The target is the copper chaperone CopZ from a Bacillota bacterium.

Target sequence: MFKIGRQKVELKVEGVSCPHCVLNIENAVAVLEGVKNVKVDVKRKSTKVEFDSDLVSLDKIKEIIWEQGFEVR

Starting minibinder sequence: SEALAEEAIRLVRRLNPGAVDDAERAIEDIRRASSREAKKRIAFRFHMRHMGAMSDEDAMSVNKIMVPIVNQ

Folding the sequences together gives this model.
Amino acid sequence: MFKIGRQKVELKVEGVSCPHCVLNIENAVAVLEGVKNVKVDVKRKSTKVEFDSDLVSLDKIKEIIWEQGFEVR
Amino acid sequence: SEALAEEAIRLVRRLNPGAVDDAERAIEDIRRASSREAKKRIAFRFHMRHMGAMSDEDAMSVNKIMVPIVNQ
């Protein structure tokens, strides 16, 4: 049984260069209401996010990542 | 808008004086850009060009001041 609004995405993220960058992304995204999980993969240059799209938009998640000094492709 | 730009240039002059001219150009390019996505890309590329010349903390501080300039 799906939950309507629950989504999982993998975002390509440019600018990840250090371990502190990983924590900055994960911490900033994880505090958004509706985000259930976030994990940065430095090797793949990606960020996987599970979120409730009724509570937070993908555009908002991308905006938060950009504010931390990164770019979602 | 003028106050935000002046504050940003003061911060860059303090933390990374070699980037001041480039910061002035980046702010002007942001002002002239026709879309929010173009403005965001200009700010991101400025950050990438100069982040290596500062501590991570200083680079984040400079990036933080550029965010409201993009949002105008």

All structures and binding effects described here are computed predictions, and none has been measured in an experiment.

Problem: Is the K40E+F44L+D56M+V70I variant predicted to be a better binder than the starting design?

Solution: No, predicted far worse, so the starting design remains the incumbent, the best design so far. On binder helix 3, K40 forms a salt bridge with target E63 and both packs against and makes a backbone hydrogen bond to target W66, while F44 rests on target E14, G69, F70 and E71. On binder helix 4, V70 meets target W66 and D56 grazes target C18 and H20. The variant cannot be placed reliably on the target. Charge reversal and the lost aromatic ring are both plausible causes.

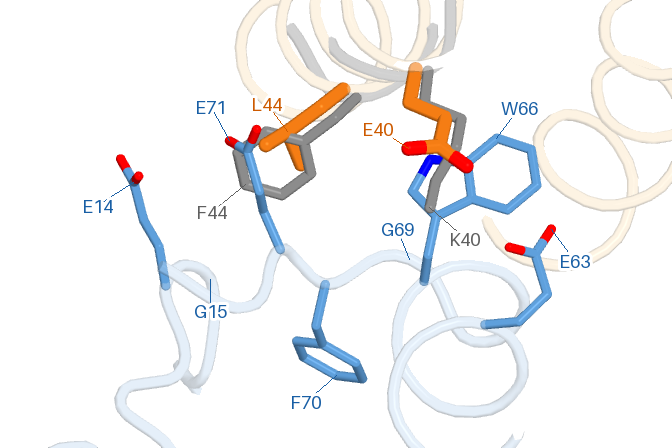
F44L and K40E are overlaid on the incumbent's pose near target E63, W66 and F70, with old side chains gray, new ones orange and target residues blue. Here and below, any dashes link polar atoms that lie close in one sampled model; the description keeps to bonds found in a majority of the models.

Problem: Does R36K+A43L+D56S+N63D make this binder stickier to the target in the model?

Solution: No, it is predicted to be less sticky, and is dropped. In the incumbent, R36 on helix 3 pairs with target E63, and N63 on helix 4 hydrogen-bonds to the backbone of target E67. Binder A43 and D56 only brush the target. The new contacts are uncertain, but aspartate lacks asparagine's hydrogen-bond donor and brings negative charge toward an acidic helix, which may contribute.

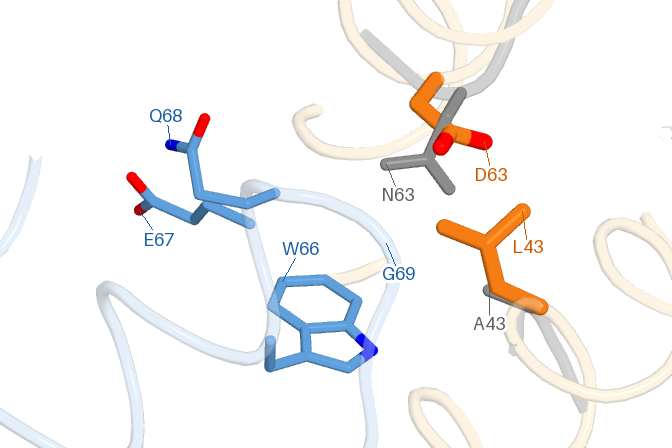
N63D and A43L are laid onto the incumbent's pose beside target W66, E67, Q68 and G69.

Problem: Gain, loss or no change in predicted binding from M60Q?

Solution: A large loss, so methionine stays. Binder M60, on helix 4, makes only glancing contact with target N24 and Q68, and the variant has no dependable bound arrangement. Such light contact does not explain so large an effect. Perhaps a polar amide fits poorly where a flexible, nonpolar side chain sits.

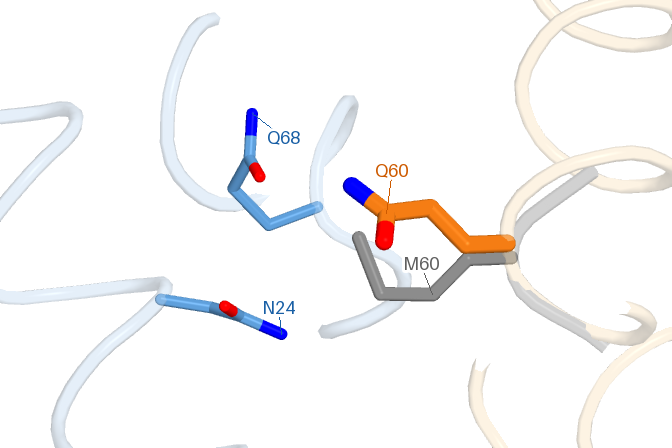
M60Q is superimposed on the incumbent's pose with target N24 and Q68.

Problem: True or false: relative to the incumbent, R41V+A43S+M51F+V70I is expected to favor binding.

Solution: False; it is expected to disfavor binding strongly, and is discarded. On binder helix 3, R41, A43 and M51 lightly touch target E71, W66 and S17, respectively, while binder V70 packs against W66. No trustworthy complex emerges for the variant. Removing a positive charge near a glutamate or crowding the tryptophan could hurt, but the changes cannot be separated.

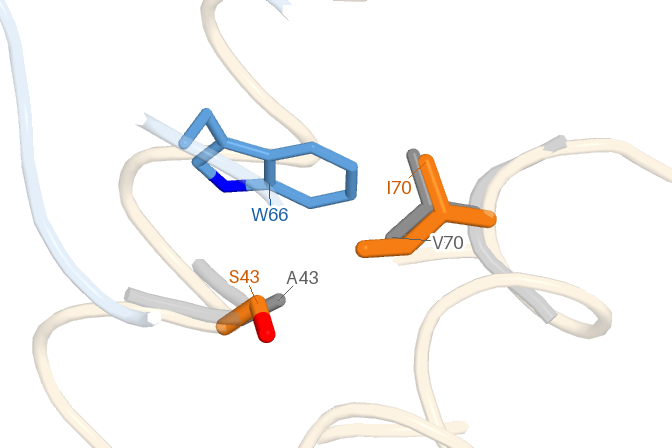
A43S and V70I are shown in the incumbent's pose next to target W66.

Problem: Is the variant with K40E alone predicted to be the better binder?

Solution: No, predicted far worse, and the binder keeps K40. Its lysine pairs with target E63 and lies against target W66, whereas the glutamate variant finds no convincing placement. The likely reason is that an attraction to E63 becomes a repulsion. This change could by itself account for the first variant's loss, though that does not clear its companions.

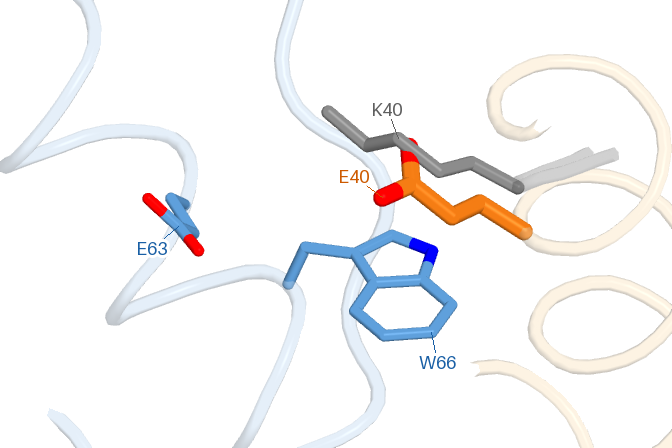
K40E is shown with target E63 and W66.

Problem: Does A38R+N63H+K64Q+P68A make the modelled binder stickier?

Solution: Yes, it is predicted to be stickier, and becomes the incumbent. On binder helix 4, N63 gives up its hydrogen bond to the backbone of target E67. Its replacement, H63, bonds to the backbone of target W66 and G69 and packs against G69. Binder Q64 now reaches the E67 backbone, where K64 had no lasting contact. Binder positions 38 and 68 have no steady contact before or after. Fuller use of the target's exposed backbone may explain the gain, and removing a proline may also steady helix 4.

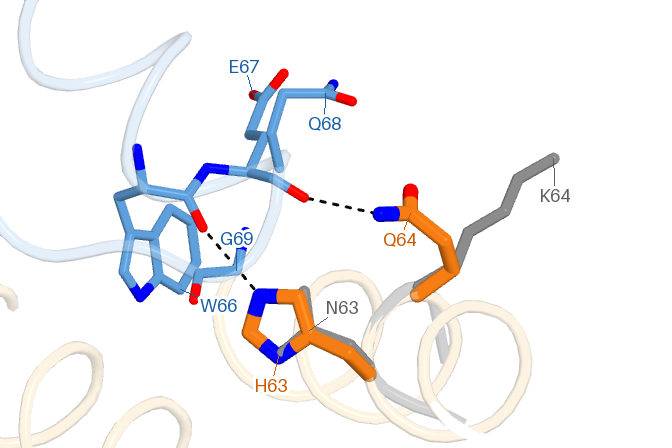
N63H and K64Q appear alongside target W66, E67, Q68 and G69.

Problem: Is a gain, a loss or no change predicted from E6D+R36Y+R38A+H63N?

Solution: A large loss, and the incumbent stands. The changes remove binder R36, the salt-bridge partner of target E63, and binder H63, which engages target W66 and G69. Binder E6, on helix 1, and R38 make no persistent contact. Losing the histidine may matter, but with no reliable pose for the variant, no single change can be blamed.

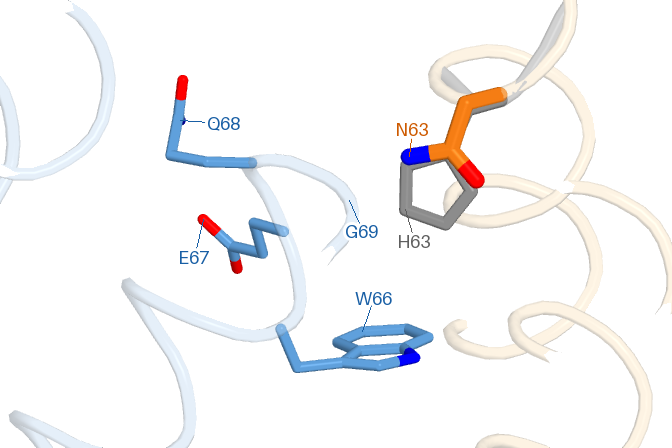
H63N is overlaid on the incumbent's pose near target W66, E67, Q68 and G69.

Problem: True or false: relative to the incumbent, H50M would favor predicted binding.

Solution: True, and H50M is carried forward. Neither histidine nor methionine at this position on binder helix 3 keeps steady contact with the target, so the contacts do not explain the gain. Methionine suits helices and might improve the binder's own packing.

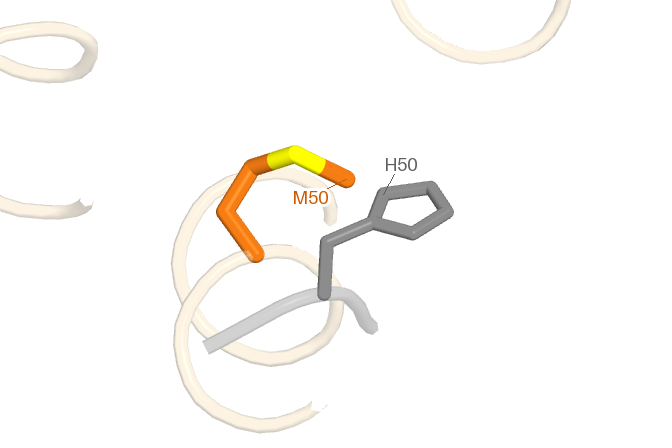
H50M is shown with no target residue near enough to draw.

Problem: Is the K40V+F44M+D56T+M60Q variant predicted to be the better binder here?

Solution: No, predicted far worse, and it is set aside. The incumbent's K40 holds target E63 and W66, its F44 covers target loop residues E14, G15, G69, F70 and E71, and its M60 now leans on target Q68. Binder D56 merely skims target C18. The variant's contacts cannot be established, but it gives up a charge and a broad ring, and repeats M60Q, which was harmful alone.

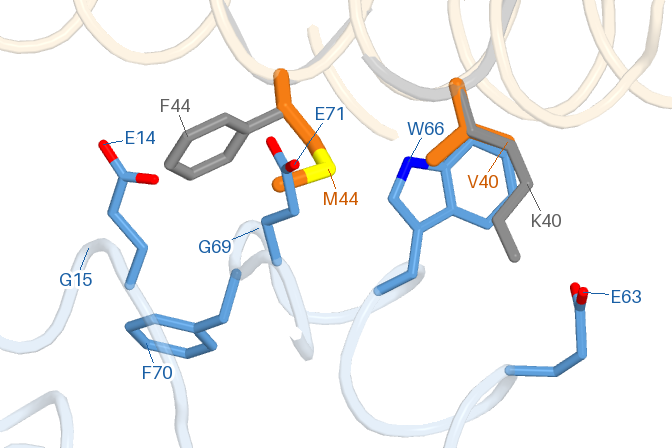
F44M and K40V are set onto the incumbent's pose among target E14, G15, E63, W66 and F70.

Problem: Is K40Y+R41H+V67F+V70I expected to make this binder stickier?

Solution: No, much less sticky in the prediction, so nothing is kept. In the incumbent, K40 and R41 form salt bridges with target E63 and E71, respectively. On binder helix 4, V67 and V70 sit against target W66, with V67 also meeting target E67. The model cannot settle on a pose for the variant. It probably loses the charge pairing, and larger side chains may crowd the tryptophan.

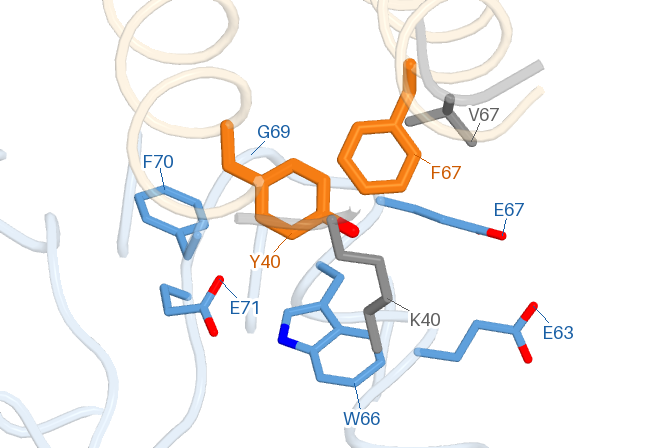
V67F and K40Y are drawn with target residues including E63, W66 and E67.

Problem: Gain, loss or no change in computed binding from K40L?

Solution: A large loss, and K40 is retained. Leucine could in principle offer nonpolar contact to target W66, but it cannot replace the lysine's salt bridge to target E63, and no credible complex results. Since a neutral residue also fares badly, repulsion is probably only part of the trouble with K40E. The lysine itself seems to be needed.

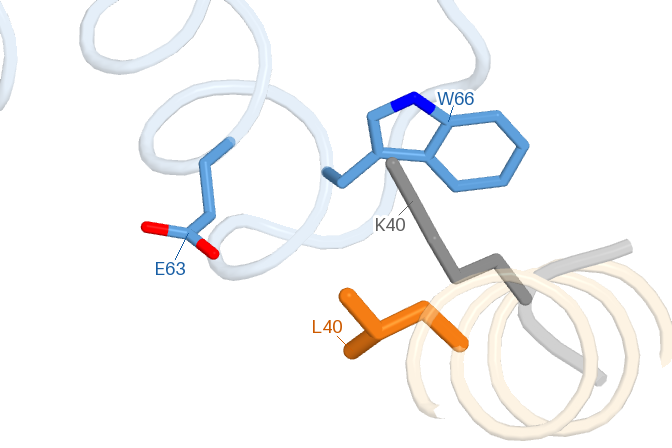
K40L is seen beside target E63 and W66.

Problem: True or false: F44W+M48I+D56T+V70I is predicted to favor binding over the incumbent.

Solution: False; it is predicted to disfavor binding heavily, and is rejected. Binder F44 and M48, a turn apart on helix 3, both lie against target G15, with F44 extending to target G69 and its neighbors. Binder V70 meets target W66, and D56 hardly touches the target. The variant's placement is unresolved. Glycines allow a close approach to the backbone, and a larger ring or a branched isoleucine may spoil that fit.

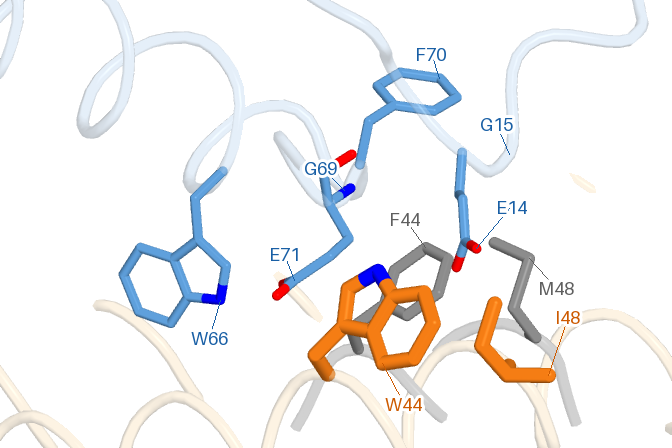
F44W and M48I are shown with target E14, G15, W66, G69, F70 and E71.

Problem: Is the A43T+F44Y+M60V+V67I variant predicted to bind better?

Solution: No, predicted far worse, leaving the incumbent in place. Binder T43 packs against target W66, which alanine only grazed, and I67 keeps the valine's contacts with target W66 and E67. Binder Y44 still covers target G69, F70 and E71 but loses E14 and G15. The unchanged binder M48 also leaves G15, and V60 lacks methionine's contact with target Q68. These losses appear to outweigh the added packing at W66.

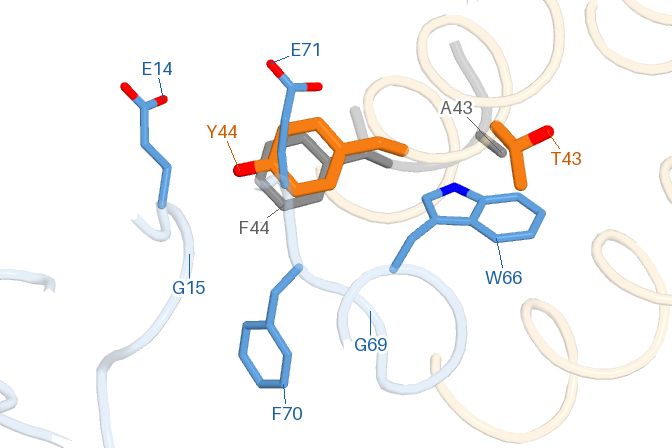
F44Y and A43T appear with target E14, G15, W66, G69, F70 and E71.

Problem: Does P17G+R36Y+M51R+N71K make this binder stickier in the prediction?

Solution: Yes, it is modelled as stickier, and is the new incumbent. On binder helix 3, M51 had no steady contact, whereas R51 hydrogen-bonds to target S17 and the backbone of G15. On helix 4, binder N71 only brushed target W66, whereas K71 packs against target E67 and forms a salt bridge with it. Binder Y36 replaces the arginine's salt bridge to target E63 with a hydrogen bond and packing. Position 17, on binder helix 2, stays out of contact.

Long, positively charged donors plausibly suit this polar loop and acidic helix, although the credit belongs to the set. R36Y also appeared in an earlier losing variant, so its own effect is unknown.

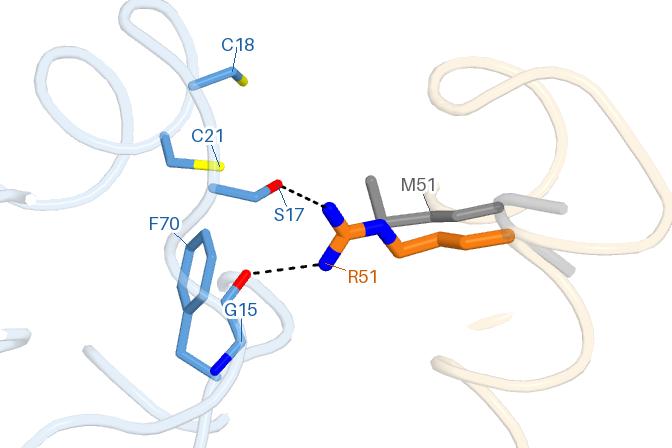
M51R is shown near target G15, S17, C18, C21 and F70.

Problem: Gain, loss or no change in expected binding from R41N+A43F+R51E+H63D?

Solution: A large loss, so the incumbent holds. Binder R41 pairs with target E71, R51 bonds to target G15 and S17, H63 engages target W66 and G69, and A43 just reaches W66. The variant gives no pose worth interpreting. Shifting the binder toward negative charge probably works against this glutamate-rich surface, and phenylalanine may not fit in alanine's space.

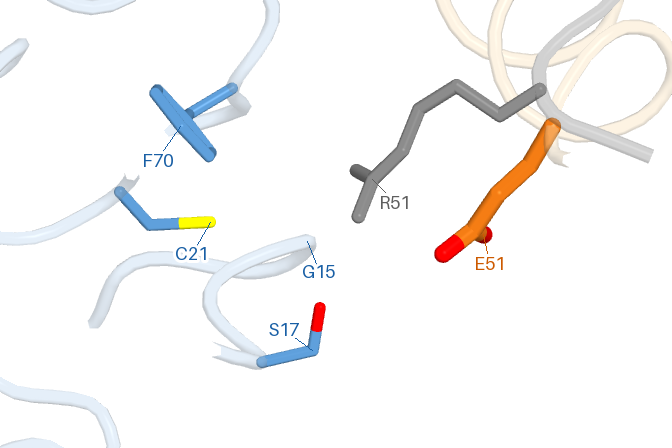
R51E is overlaid on the incumbent's pose with target G15, S17, C21 and F70.

Problem: True or false: relative to the incumbent, K40F+R41D+F44V+V70L would favor modelled binding.

Solution: False; it would sharply disfavor predicted binding, and is not adopted. Binder K40 and R41 supply salt bridges to target E63 and E71, F44 spans the target's loops, and V70 rests on target W66. Where the new side chains would sit is unclear. Lost charge pairing, an aspartate near E71 and a much smaller residue at binder position 44 are all possible causes.

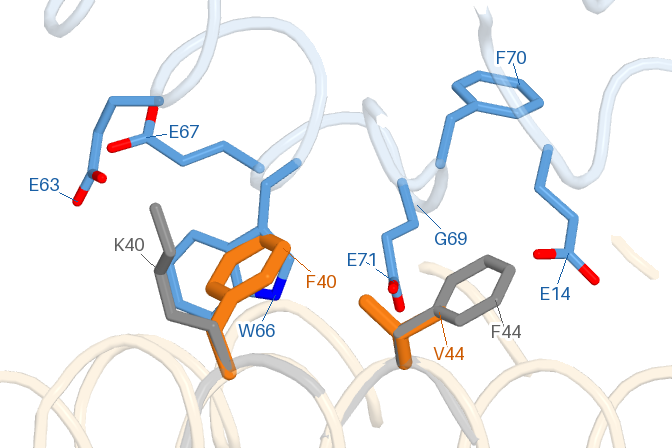
F44V and K40F are placed in the incumbent's pose near target E14, E63, W66, F70 and E71.

Problem: Is the Q64N variant predicted to be the better binder here?

Solution: No, predicted comparable, and Q64 stays. The binder's glutamine hydrogen-bonds to the backbone of target E67, while the shorter asparagine scarcely reaches that residue. This suggests that the bond contributes little in the present design.

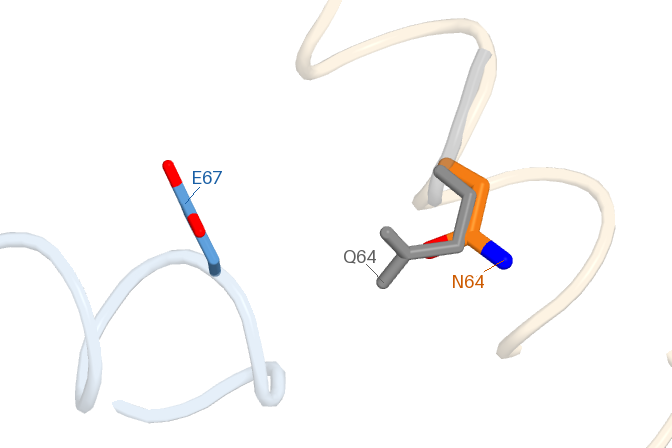
Q64N is drawn next to target E67.

Problem: Does the model find that K40R+M48V+R51N+M60N makes this binder stickier?

Solution: No, it is predicted to be less sticky, and is passed over. Binder R40 keeps the packing and backbone hydrogen bond with target W66 but loses the salt bridge to target E63. Binder V48, N51 and N60, all shorter than before, lose their contacts with target G15, with G15 and S17, and with Q68, respectively. Elsewhere, binder K71 gains a salt bridge to target E63 and A43 settles against target W66. Those contacts and the retained charge may be why this loss is milder than the others involving K40.

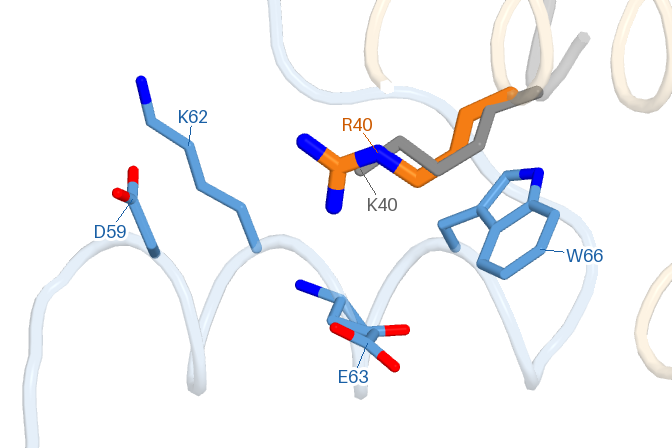
K40R is shown among target D59, K62, E63 and W66.

Problem: Gain, loss or no change in predicted binding from E28R?

Solution: Essentially no change, so the incumbent is kept. Position 28 lies on binder helix 2 and has no sustained target contact with either side chain. Added positive charge seems to offer little without a partner within reach.

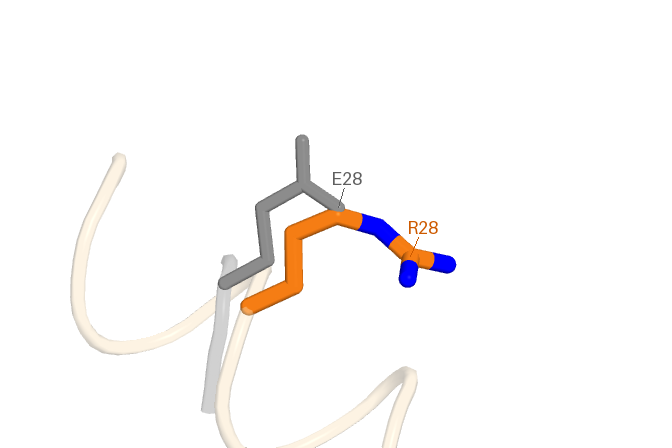
E28R is shown with no target residue close enough to include.

The best design overall carries P17G+R36Y+A38R+H50M+M51R+N63H+K64Q+P68A+N71K. It is predicted to bind far better than the starting design, and its interface is modelled with confidence.

Final sequence: SEALAEEAIRLVRRLNGGAVDDAERAIEDIRRASSYERKKRIAFRFHMRMRGAMSDEDAMSVHQIMVAIVKQ

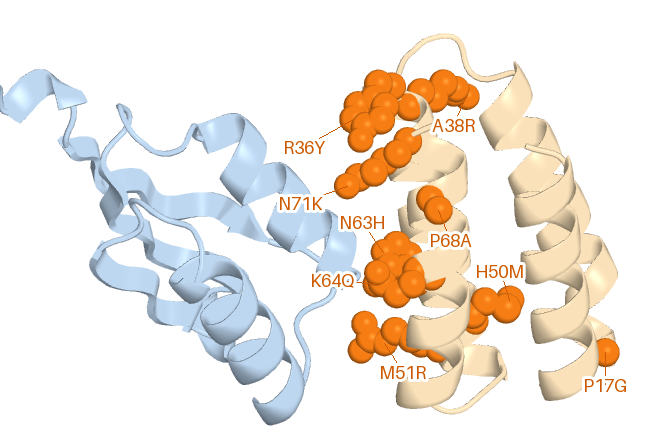
The whole final complex is shown with the target pale blue, the binder pale orange and the side chains that differ from the start as orange spheres.

The predictions favor a binder whose helices 3 and 4 pack closely on target W66 and the loops containing G15 and G69, with positive charges placed to meet the surrounding glutamates. The clearest preference is for lysine at binder position 40, paired with target E63. Binder R41 and K71 pair with target E71 and E67. Hydrogen-bond donors complete the polar contacts: binder Y36 to target E63, R51 to target G15 and S17, and H63 to the backbone of target W66. Support for these other positions comes only from combined changes, while binder position 64 accepts either glutamine or asparagine.

For packing, the favored binder has F44 across the target's loops, H47 on target G69, M48 on target G15, M60 on target Q68, and the compact V67 and V70 against target W66. Of these, only M60 is tested alone. Methionine is also favored at binder position 50, despite having no steady target contact. The predictions argue against replacing K40 or putting glutamine at position 60. Less directly, they also argue against acidic residues at binder positions 41, 51 and 63, reshaping F44, shortening the side chains at 48, 51 and 60, and adding bulk around target W66.